# Substitutions in a nanobody directed against LolA

The target was the outer membrane lipoprotein carrier protein LolA from Pseudomonadota.

Target sequence: MDPCFRGGDGKDRLGVRRNLFALLFCATVATAAAPPPAGPDLARVERYLNDIRSLKAEFIQVAPDGVVTEGKVTMERPGKLRFEYQPGVPILVVADGATLTFVDYDVKQVTRWPISETPLGILVAKTINLTKALTVTTRHGEDGLLRVVVVDPKKTDQGYITLIFEDPPLTLRAWEVTDPQGYVTRVTLVNPVTNTDVPDKLFTFNDPRTLPFKKIGPR

Starting nanobody, numbered sequentially along the chain: QVQLQESGGGLVQAGGSLRLSCAASGRIFNIGPMGWYRQAPGKERELVATIYTTGLEVYADSVRGRFTIARDNAKNTVYLQMNSLNPEDTAVYYCNANVRLRGETKAENYWGQGTQVTVSS

The two are predicted to dock like this:
Amino acid sequence: MDPCFRGGDGKDRLGVRRNLFALLFCATVATAAAPPPAGPDLARVERYLNDIRSLKAEFIQVAPDGVVTEGKVTMERPGKLRFEYQPGVPILVVADGATLTFVDYDVKQVTRWPISETPLGILVAKTINLTKALTVTTRHGEDGLLRVVVVDPKKTDQGYITLIFEDPPLTLRAWEVTDPQGYVTRVTLVNPVTNTDVPDKLFTFNDPRTLPFKKIGPR
Amino acid sequence: QVQLQESGGGLVQAGGSLRLSCAASGRIFNIGPMGWYRQAPGKERELVATIYTTGLEVYADSVRGRFTIARDNAKNTVYLQMNSLNPEDTAVYYCNANVRLRGETKAENYWGQGTQVTVSS
Repeated sequence: MDPCFRGGDGKDRLGVRRNLFALLFCATVATAAAPPPAGPDLARVERYLNDIRSLKAEFIQVAPDGVVTEGKVTMERPGKLRFEYQPGVPILVVADGATLTFVDYDVKQVTRWPISETPLGILVAKTINLTKALTVTTRHGEDGLLRVVVVDPKKTDQGYITLIFEDPPLTLRAWEVTDPQGYVTRVTLVNPVTNTDVPDKLFTFNDPRTLPFKKIGPR
Repeated sequence: QVQLQESGGGLVQAGGSLRLSCAASGRIFNIGPMGWYRQAPGKERELVATIYTTGLEVYADSVRGRFTIARDNAKNTVYLQMNSLNPEDTAVYYCNANVRLRGETKAENYWGQGTQVTVSS
């Protein structure tokens, strides 16, 4: 097999236009050494997230097709979360410490995953460690927001999560979940309150499949 | 059905460079992440690099700064430029793509047959 498969420069199949600037490319092959561990921003974010034991907020969710829904989110580390959607949306998402459960009360469907195998798992991990090989980039956007992209390299087919912060002061504002096909769901937090007591019963659900006389619905 | 055709592997001296490419063909509706994994003898297959449709690039720590992944969505092709190769990079390199076929609602992972990369000291 020919190690010089393409004689061109870079990734162009044609390799044509380069020669005008080939020398200017300088073959800056002294490419940067492996990038260092995440800088001060990532350390600040890690500390901020680990200081949050619980969070309650209203949320606004924008689906990839533009559909907007609202609701209430409650999270408590480790592993507990609850998304309750506005009236008329018969969906509940709840995690009890280990298992994330999606409940559709209209069709009486219950679907489960380990919370740690979802992009949301980082938000409710027992200890949040962003300095492992999971975090790809941090950047300040043109809007002044700090974005932290978190990817699990062992689960690249499950998509990834982008955490979005106001800074300064560092404050979690939103996150985006990007599925493997590139579709983005955004959740924006409204009026968040941290570190209040959260009743354990919030992280349960009424199973629509088991009791014919039970109230059918998120509550 | 999807075929992932890899090319560009081979033997190279330490410090050298290779460029791998992988073209996906078949009844493709959409391709999500594309990437490269490698497996050395006696070791588990490990991620080398993945590139998402959003342009996000993910690298294993051992190759960050030396390898560059890119994709050409029009040609359903992913590339891996491997610079500053050392003997620890010796492995079979596998192309991976998450593909949704025409007429299906769910994407699945597909793998190439692998191409050998050998870095001599």

All structures were computer models, and the effects on binding were predicted from them rather than measured.

## V58->P

The substitution V58->P, in the binder's CDR2, was predicted to bind far worse than the starting design. Valine had made only marginal contact with target V151, and the proline variant could not be placed reliably on LolA. Proline lacks an amide hydrogen and restricts the backbone, so it may have distorted this part of the nanobody. The starting design remained the incumbent, the best design so far.

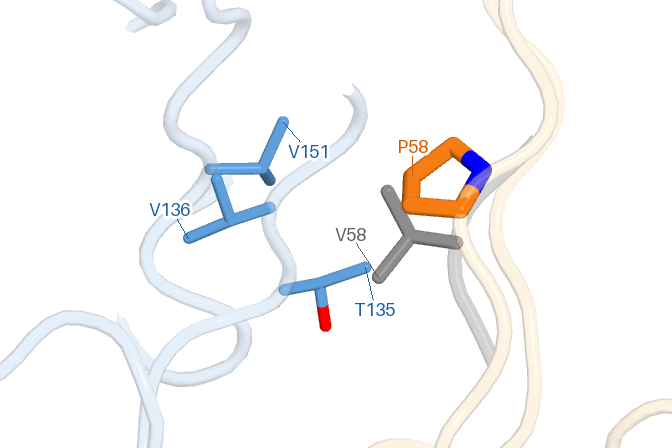
V58->P, with the old side chain in gray, the new one in orange, and target residues T135, V136 and V151 in blue. These views use one predicted model apiece and draw its polar contacts as dashes; only those that persist from model to model count as bonds in the text.

## N109->Q

In CDR3, N109->Q ranked better and became the incumbent. Asparagine had both hydrogen-bonded to target D157 and packed against it, whereas glutamine kept only the packing, in a shifted pose. Its extra methylene may have accommodated a different seating of the binder, but the contacts alone did not explain the gain.

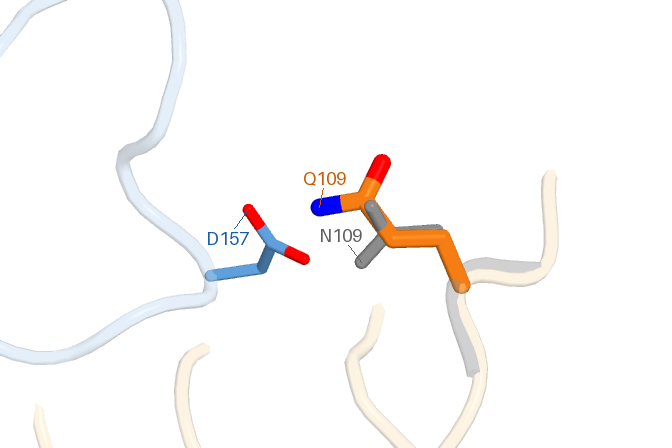
N109->Q beside target D157, with the old binder superimposed on the new pose.

## G32->K

The calculation strongly disfavored G32->K in CDR1, and the substitution was dropped. Glycine had just grazed target P180, and with lysine no dependable binding pose emerged. A long, charged side chain probably could not be accommodated so near this target loop, although the loss of glycine's backbone freedom may also have mattered.

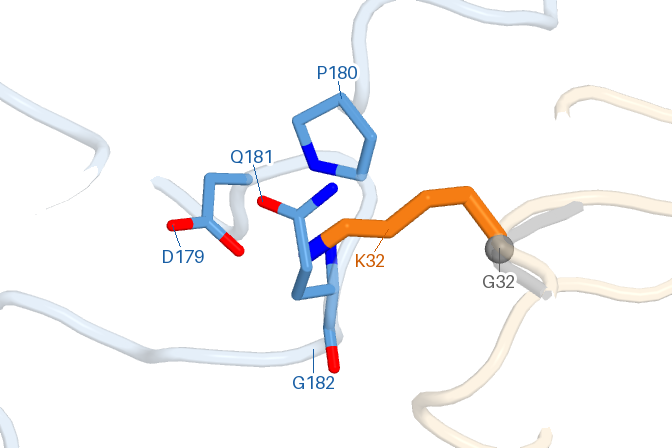
G32->K, with the variant overlaid on the earlier pose beside target D179, P180, Q181 and G182.

## Y52->K

Y52->K, in CDR2, ranked far below the incumbent. Tyrosine had formed a hydrogen bond to the backbone of target T156 and rested against target T156 and Y160. The lysine variant had no well-defined position on LolA, suggesting that a flexible, charged chain could not replace a flat ring with a precisely held hydroxyl.

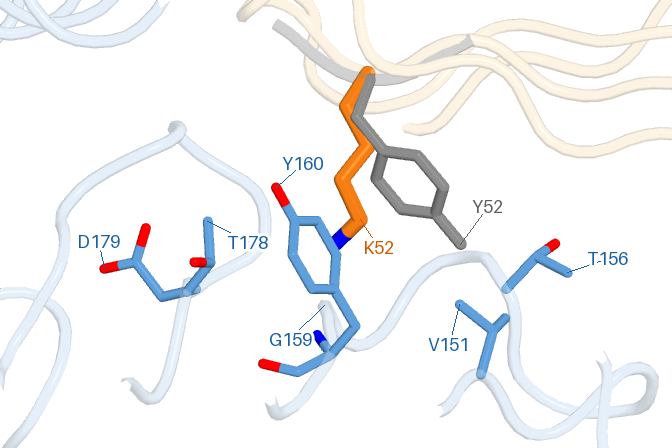
Y52->K, with the variant placed on the earlier pose among target V151, T156, G159, Y160, T178 and D179.

## Y52->F in the Q109 background

The more conservative Y52->F was also predicted to bind far more weakly. Phenylalanine preserved the ring that had lain against target T156 and Y160, but lacked the hydroxyl needed to bond to the T156 backbone. The complex could not be modelled with confidence, which implied that the ring alone was insufficient. Tyrosine was retained.

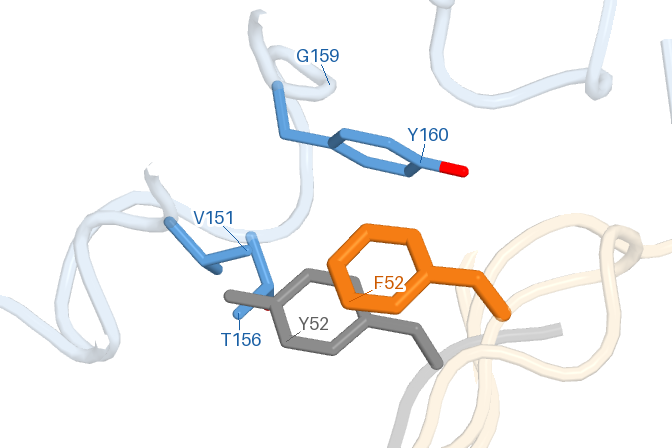
Y52->F with target V151, T156, G159 and Y160.

## P33->N

The CDR1 variant P33->N was predicted to bind more tightly, and it was carried forward with Q109. Proline had packed against target P180, whereas N33 formed a main-chain hydrogen bond with the backbone of that residue. Replacing proline frees a backbone NH, so the benefit may have come from this new donor more than from the asparagine side chain.

The pose also moved. Binder Y52 gained packing against target G159 and P180, and binder V58 left target L134 for V151, changes that may have contributed as well.

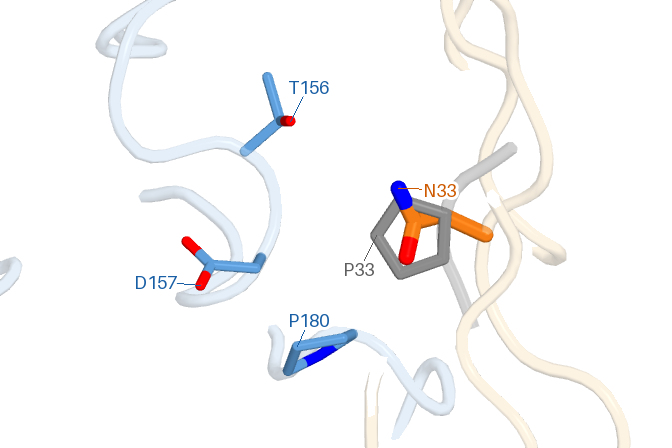
P33->N with target T156, D157 and P180.

## V58->S

With V58->S, the design ranked far worse, and the incumbent stood. Serine still touched target V151, as valine had. Elsewhere, binder N30 gained a hydrogen bond to target Q181, while binder Y52 lost contact with target P180. A small polar group was probably a poor partner for the nonpolar V151. Together with the proline result, this suggested a need for a hydrophobic side chain on an ordinary backbone.

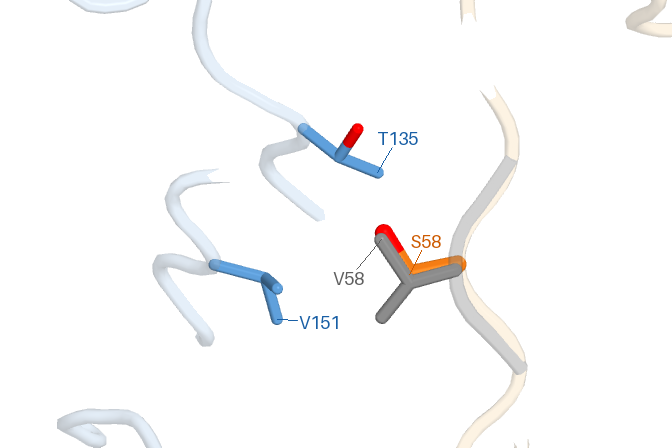
V58->S near target T135 and V151, with the old binder aligned to the new pose.

## R100->N

R100->N, in CDR3, was disfavored by the calculation and was not kept. Arginine and asparagine each made only glancing contact with target Q181. The binder shifted, bringing its framework residue L47 against target T156 and its V58 against target L134. The penalty may have reflected this repositioning, since the local contacts offered no explanation.

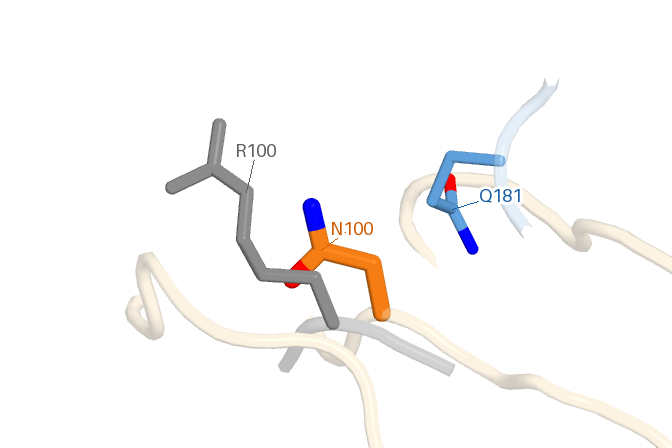
R100->N beside target Q181.

## Y52->T

Far weaker binding was predicted for Y52->T. In the incumbent, tyrosine bonded to the backbone of target T156 and lay against target G159, Y160 and P180, but the threonine variant yielded no trustworthy pose. Although threonine also carries a hydroxyl, it was presumably too short to reach the same partner or cover the same surface.

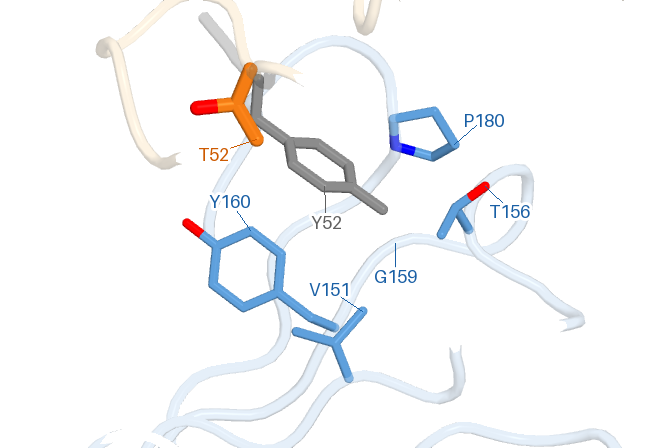
Y52->T, with the variant superimposed on the earlier pose among target V151, T156, G159, Y160 and P180.

## G32->T

G32->T ranked far lower than the incumbent. Where glycine had only skimmed target P180 and Q181, threonine hydrogen-bonded to the P180 backbone and packed against Q181. In the altered pose, binder L47 met target T156, and binder N98 and R100 formed hydrogen bonds to the target's P180 backbone and Y183, respectively.

However, binder N33 lost its main-chain bond to target P180, and binder Y52 parted from target G159 and P180. As with lysine, a side chain here appeared to disrupt the preferred fit, and the new hydrogen bonds did not compensate.

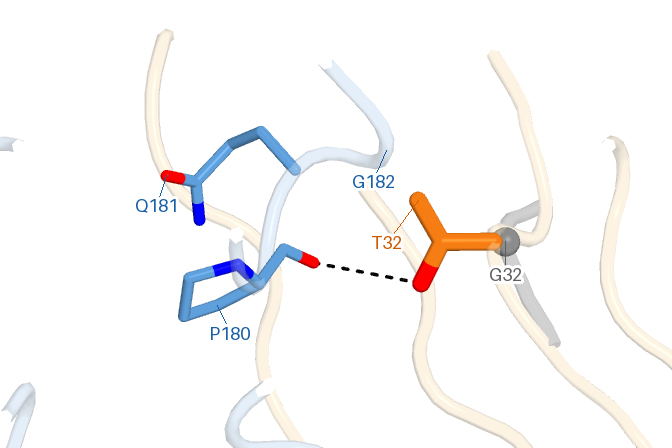
G32->T with target P180, Q181 and G182, the old binder overlaid on the new pose.

## Y52->F in the N33 and Q109 background

Introduced alongside N33, Y52->F was predicted to bind worse and was set aside. Phenylalanine packed against target T156 and Y160 in a shifted pose, without tyrosine's bond to the T156 backbone or its contacts with target G159 and P180. Binder N30 gained a hydrogen bond to target Y183. The hydroxyl therefore seemed to help position the ring as well as supplying a bond.

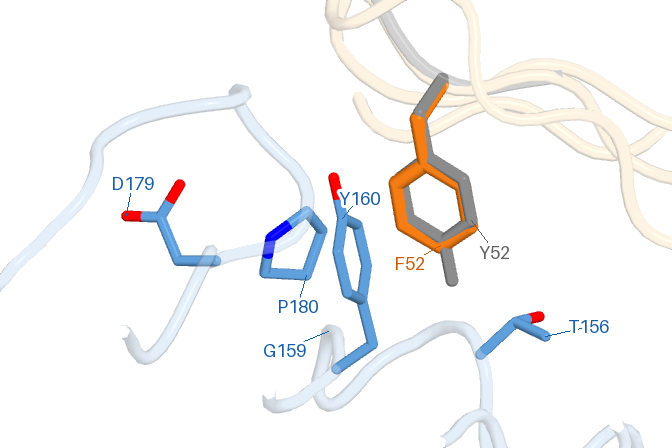
Y52->F among target T156, G159, Y160, D179 and P180, with the old binder fitted to the new pose.

## L56->F

Enlarging a CDR2 side chain through L56->F gave a variant that ranked worse than the incumbent. Leucine had packed against target V149 and Y160, and phenylalanine kept these contacts while also reaching target V151. The patch was hydrophobic, but a rigid aromatic ring may have been too bulky to sit comfortably on it.

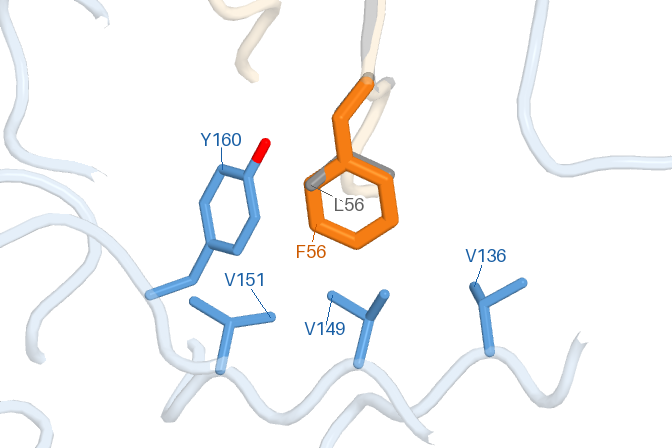
L56->F near target V136, V149, V151 and Y160, with the old binder aligned to the new pose.

## L56->V

The calculation favored L56->V, which joined N33 and Q109 in the incumbent. Valine contacted target V149 and Y160 just as leucine had. Elsewhere, binder N30 gained a hydrogen bond to target Y183, binder V58 reached target P153, and the backbone of binder N98 bonded to target Q181. In keeping with the phenylalanine result, a compact hydrophobic residue may have let the surrounding surfaces settle closer together.

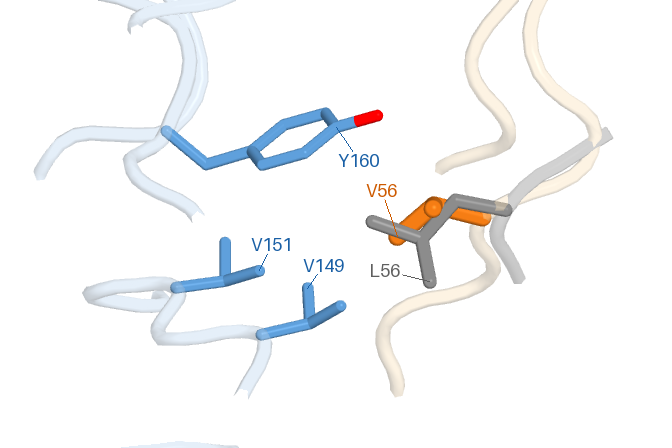
L56->V with target V149, V151 and Y160.

## Y52->F in the N33, V56 and Q109 background

Against the updated incumbent, Y52->F ranked far worse. The ring still lay against target T156, G159 and Y160, but the bond to the T156 backbone and the contact with target P180 were gone. Because most of the packing survived, this variant pointed especially clearly to the importance of the tyrosine hydroxyl.

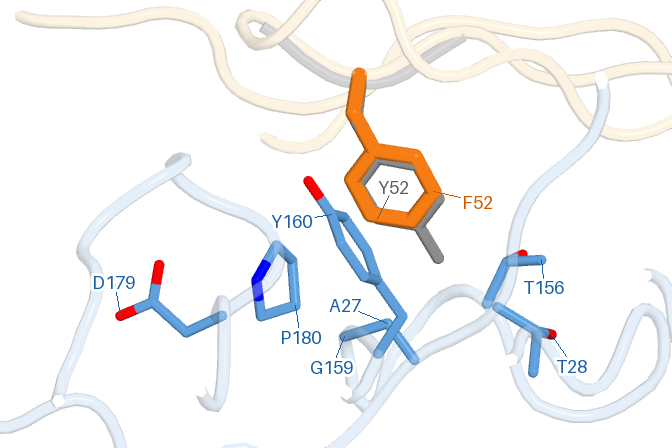
Y52->F with target A27, T28, T156, G159, Y160, D179 and P180, the old binder superimposed on the new pose.

## R100->L

R100->L ranked about level with the incumbent, which was kept. Arginine had lightly brushed target Q181 and Y183, and leucine brushed only Q181. The positive charge thus appeared dispensable. Since asparagine had been disfavored, the aliphatic character shared by arginine and leucine may have been useful, although such faint contacts could not establish this.

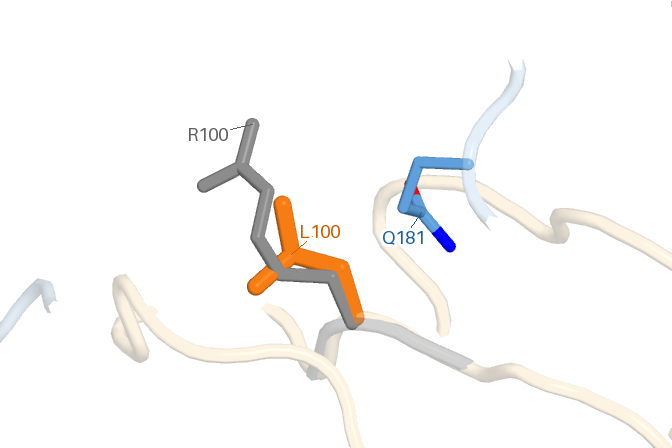
R100->L beside target Q181, with the old binder overlaid on the new pose.

## Y52->L

The Y52->L variant was predicted to bind far more weakly and was discarded. Tyrosine had linked the backbone of target T156 with a packing surface formed by target T156, G159, Y160 and P180, whereas leucine left the binder's placement uncertain. Hydrophobicity alone seemed inadequate, consistent with a need for both the ring and its hydroxyl.

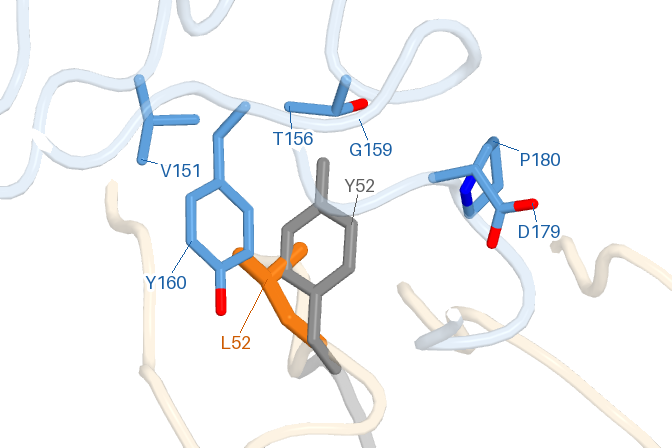
Y52->L, with the variant set on the earlier pose among target V151, T156, G159, Y160, D179 and P180.

## T50->Y

T50->Y, in CDR2, was heavily disfavored by the calculation, leaving the incumbent unchanged. Threonine had sat against target T156, and no reliable complex was obtained with tyrosine. The larger side chain probably crowded a region where binder Y37 and Y52 also converged on that target residue.

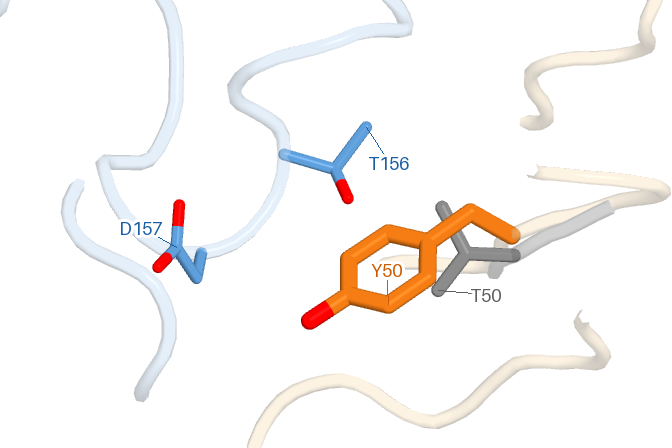
T50->Y near target T156 and D157, with the variant overlaid on the earlier pose.

## The design carrying P33->N, L56->V and N109->Q

The best design overall combined P33->N, L56->V and N109->Q. It ranked far better than the starting nanobody, and its interface was predicted with confidence.

Final sequence: QVQLQESGGGLVQAGGSLRLSCAASGRIFNIGNMGWYRQAPGKERELVATIYTTGVEVYADSVRGRFTIARDNAKNTVYLQMNSLNPEDTAVYYCNANVRLRGETKAEQYWGQGTQVTVSS

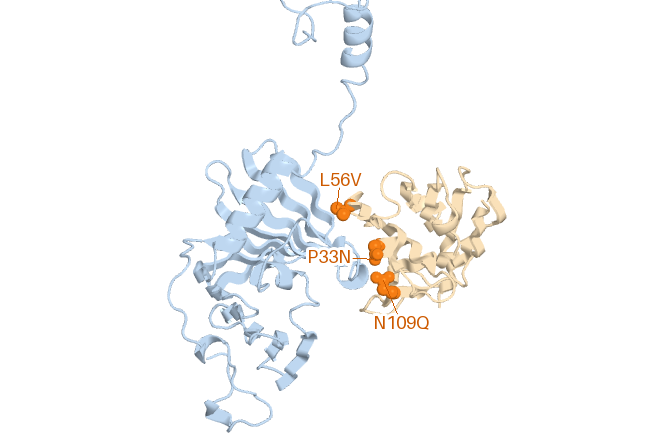
The final complex, with LolA in pale blue, the nanobody in pale orange, and the side chains that differ from the start as orange spheres.

The predictions favored a binder built around Y52, whose ring lay against target T156, G159, Y160 and P180 while its hydroxyl bonded to the T156 backbone. Every replacement tried there ranked lower. Nearby, they favored compact hydrophobic residues, with binder V56 on target V149 and Y160 and binder V58 on target V151 and P153. Facing target P180, the preferred binder had glycine at position 32 and an available backbone NH at position 33, supplied by asparagine. Glutamine was preferred to asparagine at binder position 109, against target D157, while position 100 accepted arginine or leucine.

Other modelled contacts were never tested by substitution. Binder N30, Y37, T54 and N98 hydrogen-bonded to target Y183, T156, Y160 and Q181, respectively, and binder L47 and A107 rested against target P153 and Q181.

The calculations argued against added bulk at binder positions 32, 50 and 56, against proline or serine at 58, and against asparagine at 100. Overall, they favored a close fit around the binder's Y52 and N33 over extra contacts gained at the expense of that fit.